The starting design is a nanobody that lays its CDR3 loop along a strand of its target, the NADPH-dependent FMN reductase from Gracilibacillus.

Target sequence: MIMNNQSFIDELLENKEYTTEPHTTWSKKIEALDGFIFVTPEYNNNIPSGLKDHIDYLGSEWHHKAAGIVSYGSTLGIAASLALRTTLANLKIAAVEPQGAFSLFNDFEHIAIFKPMEVHHKRLEELIDDVVAWSTALQSIRKSQVLA

Starting nanobody: QVQLQESGGGLVQAGGSLRLSCAASGGTFGLVYMAWFRQAPGKAREFAAGIFVSLGLTDYEDSVKGRFTISRDNAKNTMYLQMNSLKPEDTAVYYCAAAQFVIIGARHSPENYDYWGKGTQVTVSS

Structure prediction before any mutation:
């Protein structure tokens, strides 16, 4: 599928004499990964337009991989994380249940000082563990589909 | 439009120190991650160090760990790179970069970054 992601594509083409080399580099980087952790703020109840552009620029490179989400904002970035989950589901990415959700007012000072705050530490460990586990499991699905 | 301006580069003897600065201006609201990339003569631009703007978490390329320290002054919208124990192989143009988001597995890729400075030369003599 060719994605019409004008802002991201225009920036790359403008800077590269309109070659596919930047697209190829991004495509190869994502394709080589088994899983992702997205770290994003919340703007207007959604993810930033730049993140959506990077996601939309690719297609099958995302499929059958796992992801975790870390969001932050004045309301923990919850609306952005929910919007991202729907996007990831359409791209056949398994977004794991644990997520980081941080307040700009409470957790940012504490995150800089207190990564020890027990509830956040445990949630981030669960996130990482699940991303690793699901990423490993989904390798089998990708291998099976190539052979089928 | 976000604009990034590097400063603090120069000539230093091996074993010496330099501190690079990257001042961000324009619509800097919404930047999530900032990084230093470096490009030695004849080589590709490569990640050196990065920092989450609001979260404060840092990341370093293995060859600079323990010698370079990235930090940020939120009041001044300025990122710093303290470079200690400099070696001739640290000679490069150092670029400041900024992004509206990061994908952890791709944060070392230049394509993750939306904005770039013009670079500052660091030269380490033996």
């Amino acid at each position: 599928m060719i994605m019409n992601n004008q802002s991201f594509i225009d920036e790359l083409l403008e800077n590269k004499e309109y070659t596919t080399e930047p697209h190829t580099t991004w495509s190869k980087k994502i394709e080589a990964l088994d899983g992702f952790i997205f770290v994003t703020p919340e703007y207007n109840n959604n993810i930033p337009s730049g993140l959506k552009d990077h996601i939309d620029y690719l297609g099958s490179e995302w499929h059958h991989k796992a992801a975790g989400i870390v969001s932050y904002g004045s309301t923990l970035g919850i609306a952005a994380s929910l919007a991202l989950r729907t996007t990831l589901a359409n791209l056949k990415i398994a977004a794991v249940e644990p997520q980081g959700a941080f307040s700009l007012f409470n957790d940012f000072e504490h995150i800089a000082i207190f990564k020890p705050m027990e509830v956040h530490h445990k949630r981030l460990e669960e996130l990482i563990d699940d991303v690793v586990a699901w990423s490993t499991a989904l390798q089998s699905i990708r291998k099976s589909q190539v052979l089928a | 439009q976000v604009q990034l301006q590097e400063s603090g580069g120069g000539l230093v003897q091996a074993g010496g120190s330099l501190r690079l600065s990257c001042a961000a201006s324009g619509g800097t609201f919404g930047l999530v991650y900032m990084a230093w990339f470096r490009q030695a003569p004849g080589k590709a631009r490569e990640f050196a160090a990065g920092i989450f703007v609001s979260l404060g978490l840092t990341d370093y390329e293995d060859s600079v760990k323990g010698r370079f320290t990235i930090s940020r002054d939120n009041a001044k919208n300025t990122m710093y790179l303290q470079m200690n124990s400099l070696k001739p192989e640290d000679t490069a143009v150092y670029y400041c970069a900024a992004a509206q988001f990061v994908i952890i597995g791709a944060r070392h890729s230049p394509e993750n970054y939306d904005y770039w400075g013009k670079g500052t030369q660091v030269t380490v003599s033996s």

Nothing here comes from an assay: the structures and all effects on binding are a model's predictions. Numbering runs sequentially along each chain, not by an antibody scheme.

Binder Val102 and Ile104 form backbone hydrogen bonds with target Val39 and Ile37. Binder Phe101 rests against target Gly50, Leu51 and His54, and binder Ile103 against target Trp26, Phe36 and Phe38. From CDR1 and CDR2, Val32 meets target Pro41 and Tyr72, and Phe52 meets target Val39. This design is our first reference, meaning the best so far. All mutations are in the binder.

## Mutant 1

What happens if we change Leu57 to Trp, Gly105 to Lys and Ala106 to Leu?

Result: The mutant is predicted to bind more tightly and becomes the reference. In a shifted pose, both CDR3 residues exchange target Lys29 for Leu33, while Leu106 keeps target Trp26. Longer side chains may cover this hydrophobic patch better, though no mutation is isolated. Trp57, in CDR2, has no consistent partner here.

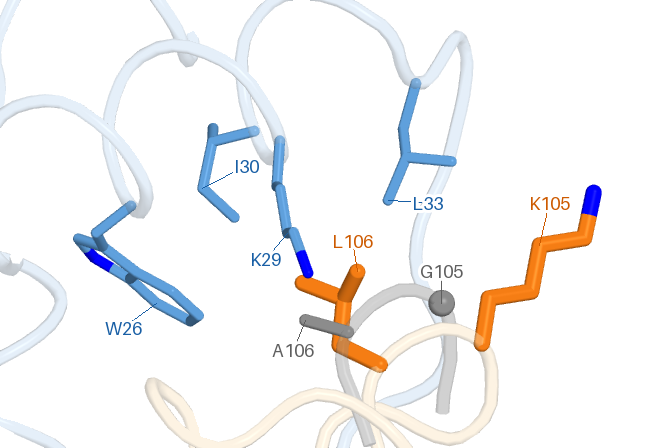
Ala106 to Leu and Gly105 to Lys near target Trp26, Lys29 and Leu33, with old side chains gray, new ones orange and target residues blue. Only one of the repeated predictions is pictured each time, with dashes for its possible hydrogen bonds; the text counts only contacts that most of the models share.

## Mutant 2

How about Leu31 to Arg in CDR1, with Asn112 to Leu in CDR3?

Result: The pair is expected to help, and both carry forward. Position 31 now grazes target Tyr43 instead of Tyr72, and position 112 still only brushes target Trp26 and His54. Such faint contacts do not explain the gain.

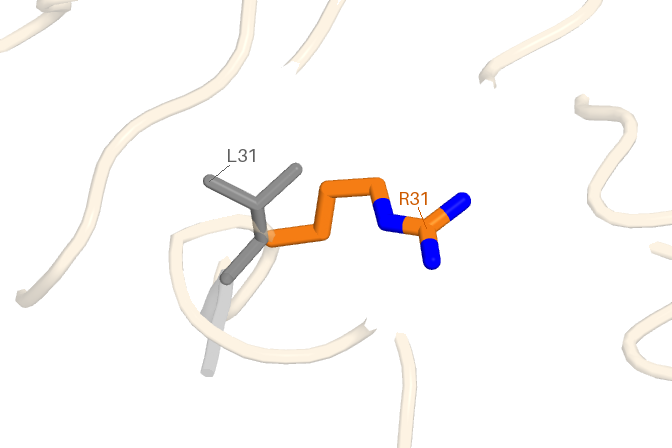
Leu31 to Arg, with no target residue near enough to draw.

## Mutant 3

What follows from Ile103 to Leu, Ile104 to Phe and Lys105 to Val?

Result: Binding is predicted to weaken, so the reference stays. As the pose shifts, Leu103 loses target Phe36, and Phe104 loses target Val39 while keeping its backbone bond. Val105 still meets target Leu33. All three are hydrophobic, which suggests that shape also matters along this strand.

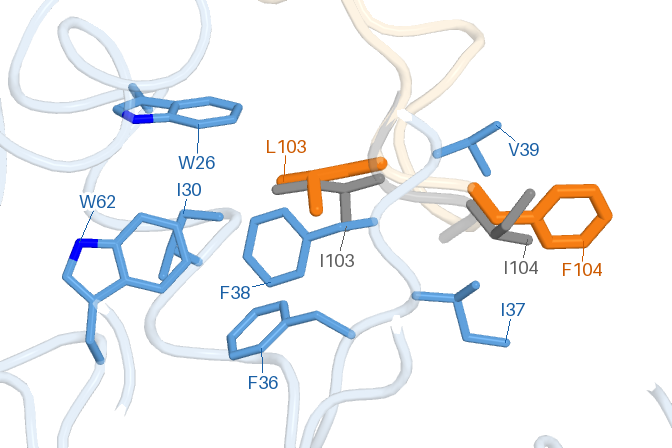
Ile103 to Leu and Ile104 to Phe among target Trp26, Phe36, Ile37, Phe38 and Val39.

## Mutant 4

Where do Phe29 to Ser, Leu106 to Gly and Leu112 to Asn take us?

Result: Together they are expected to hurt badly and are dropped. In the reference, Phe29 lies against target Tyr43, and Leu106 against target Trp26 and Leu33, while Leu112 makes only light contact. The mutant cannot be placed reliably, perhaps because so much nonpolar surface is gone.

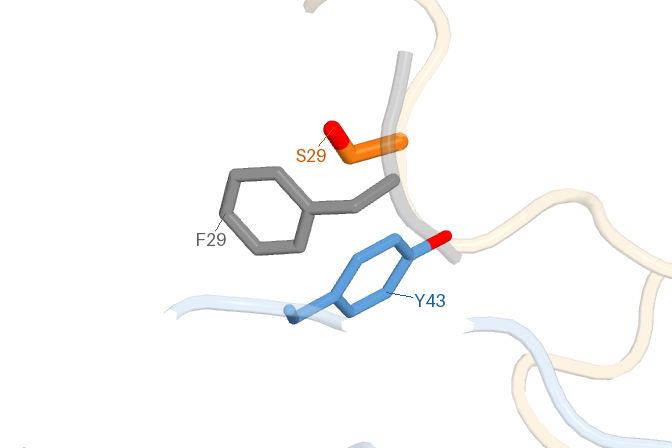
Phe29 to Ser beside target Tyr43, overlaid on the reference pose.

## Mutant 5

What would you expect from Phe52 to Trp, Phe101 to Leu and Tyr115 to His?

Result: This mutant is predicted to bind far more weakly and is set aside. Its pose is uncertain. It enlarges the ring on target Val39 and removes the ring on target Gly50, Leu51 and His54, and either could spoil the fit. Tyr115 has no lasting contact to lose.

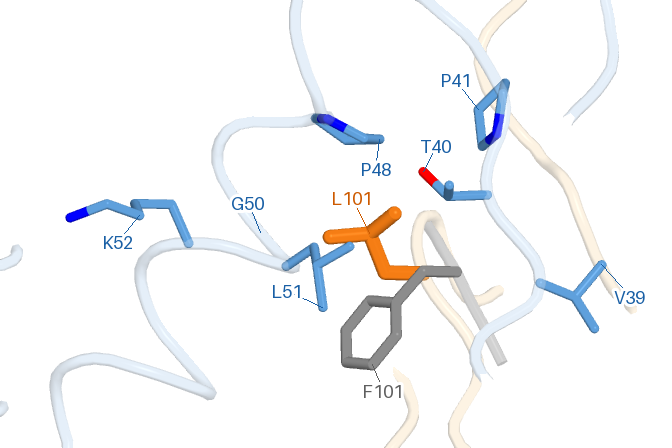
Phe101 to Leu near target Thr40, Gly50 and Leu51, overlaid on the reference pose.

## Mutant 6

What does reversing one charge, Lys105 to Asp, do?

Result: It is expected to hurt greatly, so Lys stays. No dependable pose emerges. Lysine can lay its long hydrocarbon stem on target Leu33, whereas aspartate would probably hold a negative charge close to that nonpolar side chain.

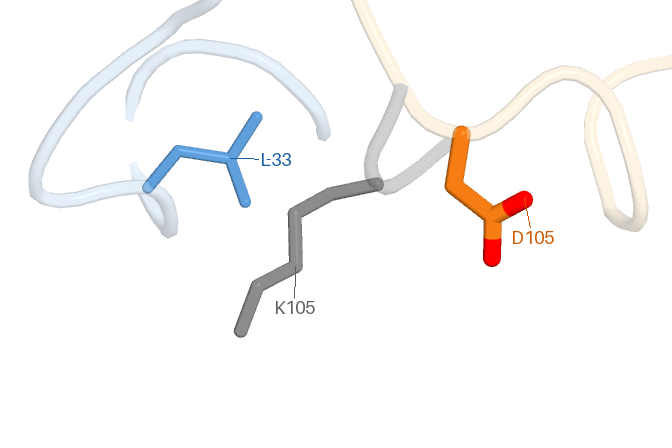
Lys105 to Asp beside target Leu33.

## Mutant 7

And one extra carbon in CDR1, Val32 to Leu?

Result: Tighter binding is predicted, and this becomes the reference. Val32 touches target Pro41, yet Leu32 has no steady partner. The pose shifts and binder Phe101 gains target Thr40, so the benefit may come indirectly, from reseating the nanobody.

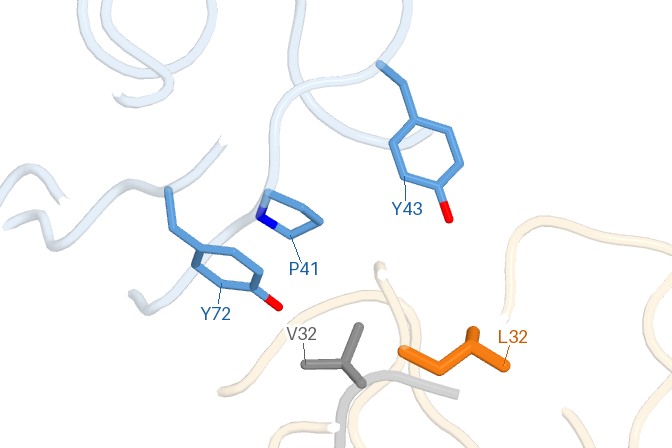
Val32 to Leu near target Pro41, Tyr43 and Tyr72.

## Mutant 8

How do Phe52 to Glu and Ile103 to Leu fare together?

Result: They are expected to hurt severely, and neither is kept. In the reference, Phe52 covers target Val39 and Tyr72, and Ile103 fits against target Trp26, Phe36 and Phe38. The mutant has no clear placement. Since mutant 3 holds a pose with Leu103, the charge on a hydrophobic surface is the likelier cause, though it is not tested alone.

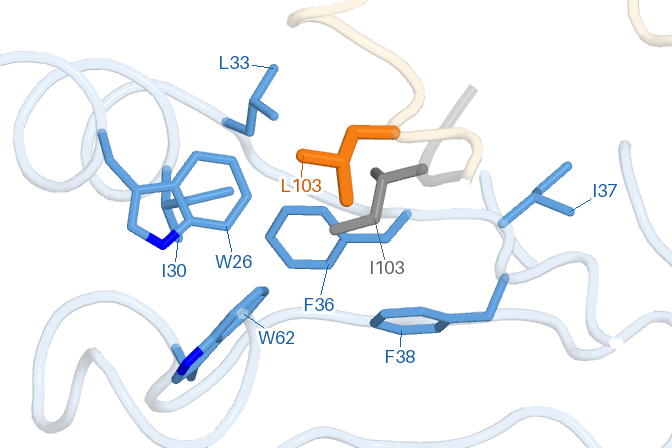
Ile103 to Leu among target Trp26, Phe36, Phe38 and Trp62.

## Mutant 9

What about Ile104 to Leu by itself?

Result: Predicted binding is essentially unchanged, and the reference keeps Ile. Leucine preserves the backbone bond to target Ile37 and the packing against target Ile37 and Val39. Either isomer apparently suits this spot.

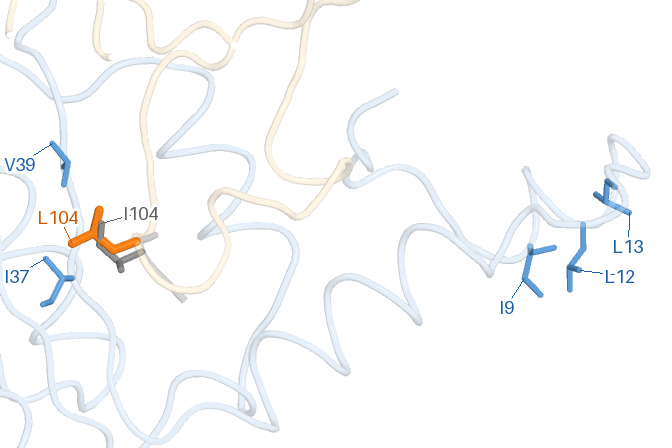
Ile104 to Leu near target Ile9, Leu12, Ile37 and Val39.

## Mutant 10

In CDR2, what comes of Ser54 to Arg?

Result: Much weaker binding is predicted, so Ser remains. Serine skims target Tyr72 and Leu104, and arginine only the former. The pose moves, binder Arg31 loses its hydrogen bonds to target Glu42 and Tyr72, and binder Phe52 leaves that tyrosine. The added bulk may push these neighbors out of place.

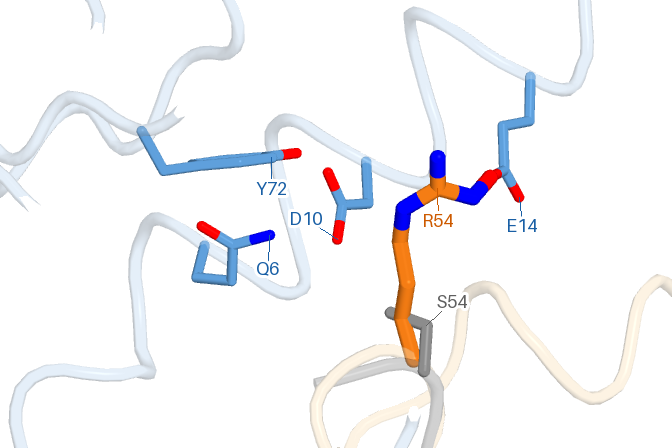
Ser54 to Arg near target Gln6, Asp10, Glu14 and Tyr72, with the reference overlaid on the new pose.

## Mutant 11

What does Phe101 to Leu do alone?

Result: It is expected to hurt heavily and is rejected. The Phe101 ring spans target Thr40, Gly50, Leu51 and His54, and with leucine the pose is unresolved. A flat ring probably lies over the backbone exposed at glycine better than a branched side chain can.

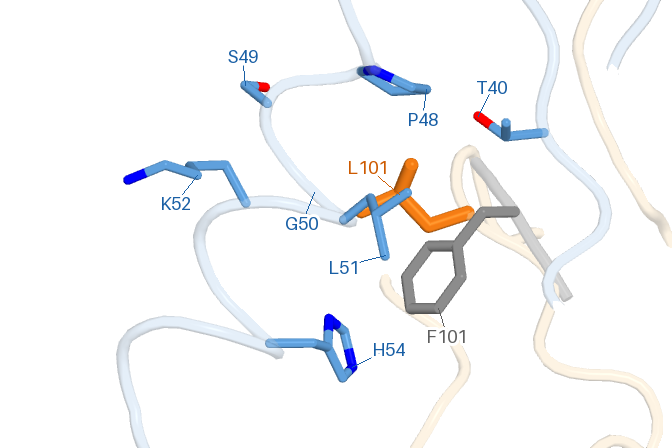
Phe101 to Leu near target Thr40, Gly50, Leu51 and His54, overlaid on the reference pose.

## Mutant 12

What if we combine Trp57 to Leu, Phe101 to Ser and Ile103 to Glu?

Result: The mutant is predicted to bind far more weakly and is discarded. It finds no reliable pose. In the current reference Trp57 reaches target Asn5 and Phe102, so two contacting rings disappear while a charge faces target Trp26, Phe36 and Phe38. All three mutations could contribute.

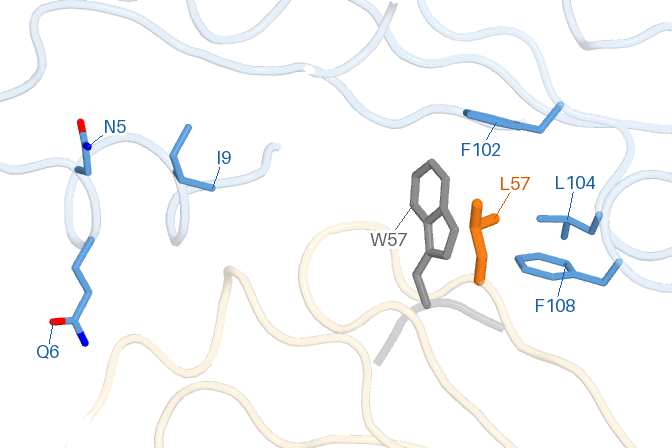
Trp57 to Leu near target Asn5, Phe102, Leu104 and Phe108.

## Mutant 13

And Trp57 to Leu without the other two?

Result: This too is expected to hurt greatly, and Trp stays. The placement becomes uncertain, perhaps because leucine cannot bridge target Asn5 and Phe102 as the broad indole does. The starting design holds a pose with Leu57, so the need for Trp seems to depend on the other mutations.

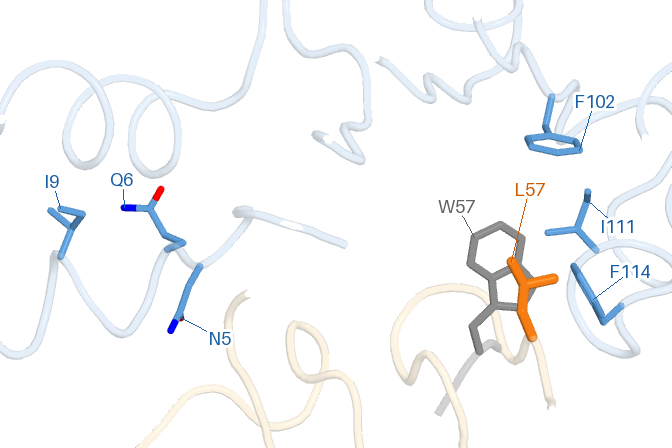
Trp57 to Leu near target Asn5, Ile9, Phe102 and Phe114.

## Mutant 14

What is your guess for Gly56 to Gln with Pro110 to Met?

Result: Predicted binding falls sharply, and the reference stands. Gln56 gains target Phe114, while position 110 loses its light touch on target Lys29. In the altered pose, binder Phe52, Trp57 and Gln100 lose their links to target Tyr72, Phe102 and Gly50, respectively. Glycine and proline have unusual backbone preferences, so replacing them may reshape the loops.

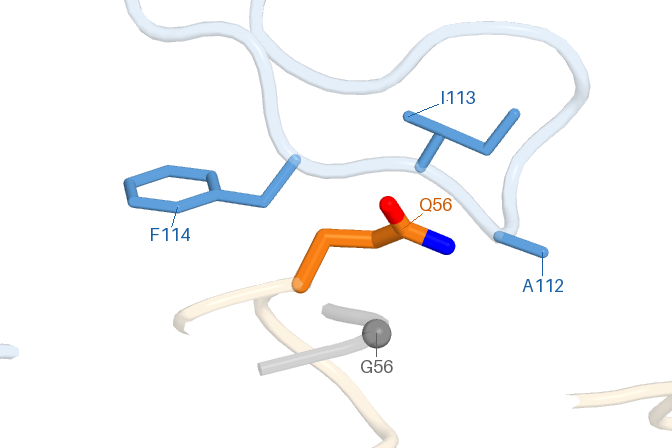
Gly56 to Gln beside target Ala112, Ile113 and Phe114.

## Mutant 15

How does CDR3 respond to Gln100 to Leu, Arg107 to Tyr and Glu111 to Gln?

Result: The set is expected to hurt a great deal and is not adopted. The pose shifts. Leu100 meets target Tyr43 and Pro48 but cannot make glutamine's hydrogen bond to the backbone of target Gly50. Gln111 gives up the salt bridge to target Lys29, and position 107 stays unengaged. The lost polar bonds are a plausible cause.

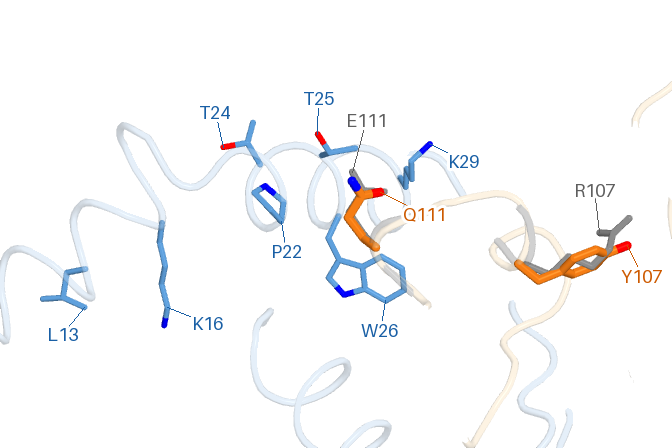
Glu111 to Gln and Arg107 to Tyr near target Thr25, Trp26 and Lys29.

## Mutant 16

What about Asp114 to Lys, late in CDR3?

Result: The mutant is predicted to bind much more weakly, so Asp is retained. Aspartate just brushes target Gly50 and His54, and lysine, in a shifted pose, has no regular contact. That small difference does not explain so large a loss.

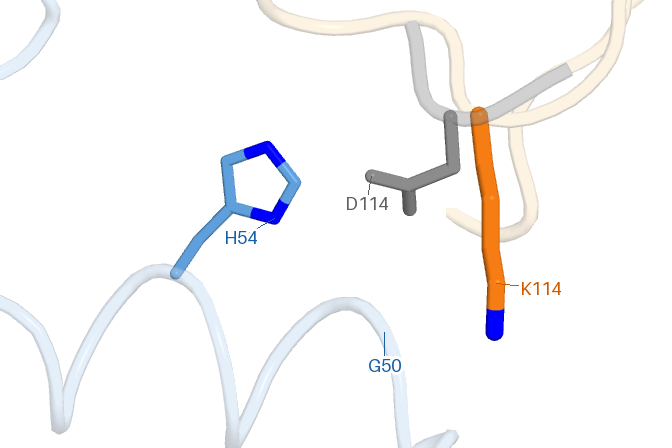
Asp114 to Lys near target Gly50 and His54.

## Mutant 17

What happens on returning Leu106 to Ala?

Result: The reversal is expected to hurt badly, and Leu stays. No trustworthy pose remains. A methyl group probably cannot span target Trp26 and Leu33 as leucine does, although the starting design holds a pose with Ala106, so context appears to matter.

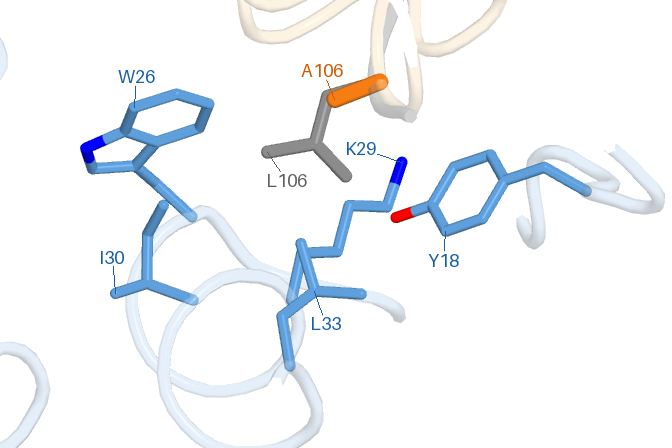
Leu106 to Ala near target Trp26, Lys29 and Leu33, overlaid on the reference pose.

## What the target wants

The best design is mutant 7, predicted to bind far more tightly than the start, in a confidently modelled pose. It carries Arg31, Leu32, Trp57, Lys105, Leu106 and Leu112.

Final nanobody: QVQLQESGGGLVQAGGSLRLSCAASGGTFGRLYMAWFRQAPGKAREFAAGIFVSLGWTDYEDSVKGRFTISRDNAKNTMYLQMNSLKPEDTAVYYCAAAQFVIIKLRHSPELYDYWGKGTQVTVSS

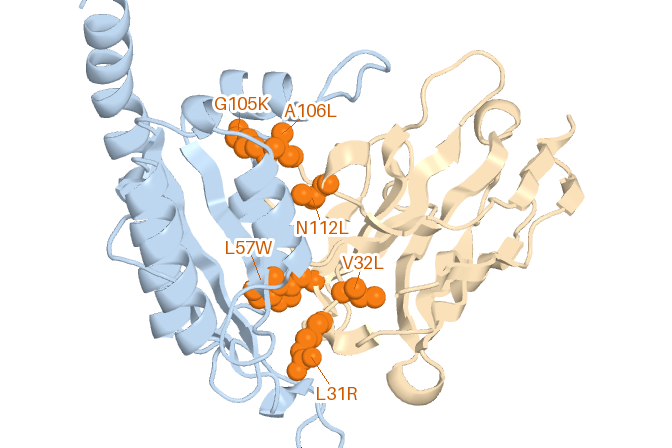
The final complex, with the target pale blue, the binder pale orange and side chains that differ from the start as orange spheres.

The predictions favor a CDR3 that pairs its backbone with target Ile37 and Val39 and surrounds that pairing with fitted hydrophobic side chains. On the binder, that means Phe at 101, Ile at 103, Ile or Leu at 104, and Leu at 106 over target Trp26 and Leu33. CDR2 adds the aromatic Phe52 and Trp57, while Leu32 in CDR1 seems to help indirectly. Binder Arg31 and Gln100 supply hydrogen bonds, and Glu111 pairs with target Lys29.

The predictions disfavor shrinking binder positions 57, 101 or 106, placing Arg at 54, and reversing the charge at 105 or 114. On the less direct evidence of combined mutations, they also argue against acids at 52 or 103, removing the polar bonds at 100 and 111, and replacing Gly56 and Pro110.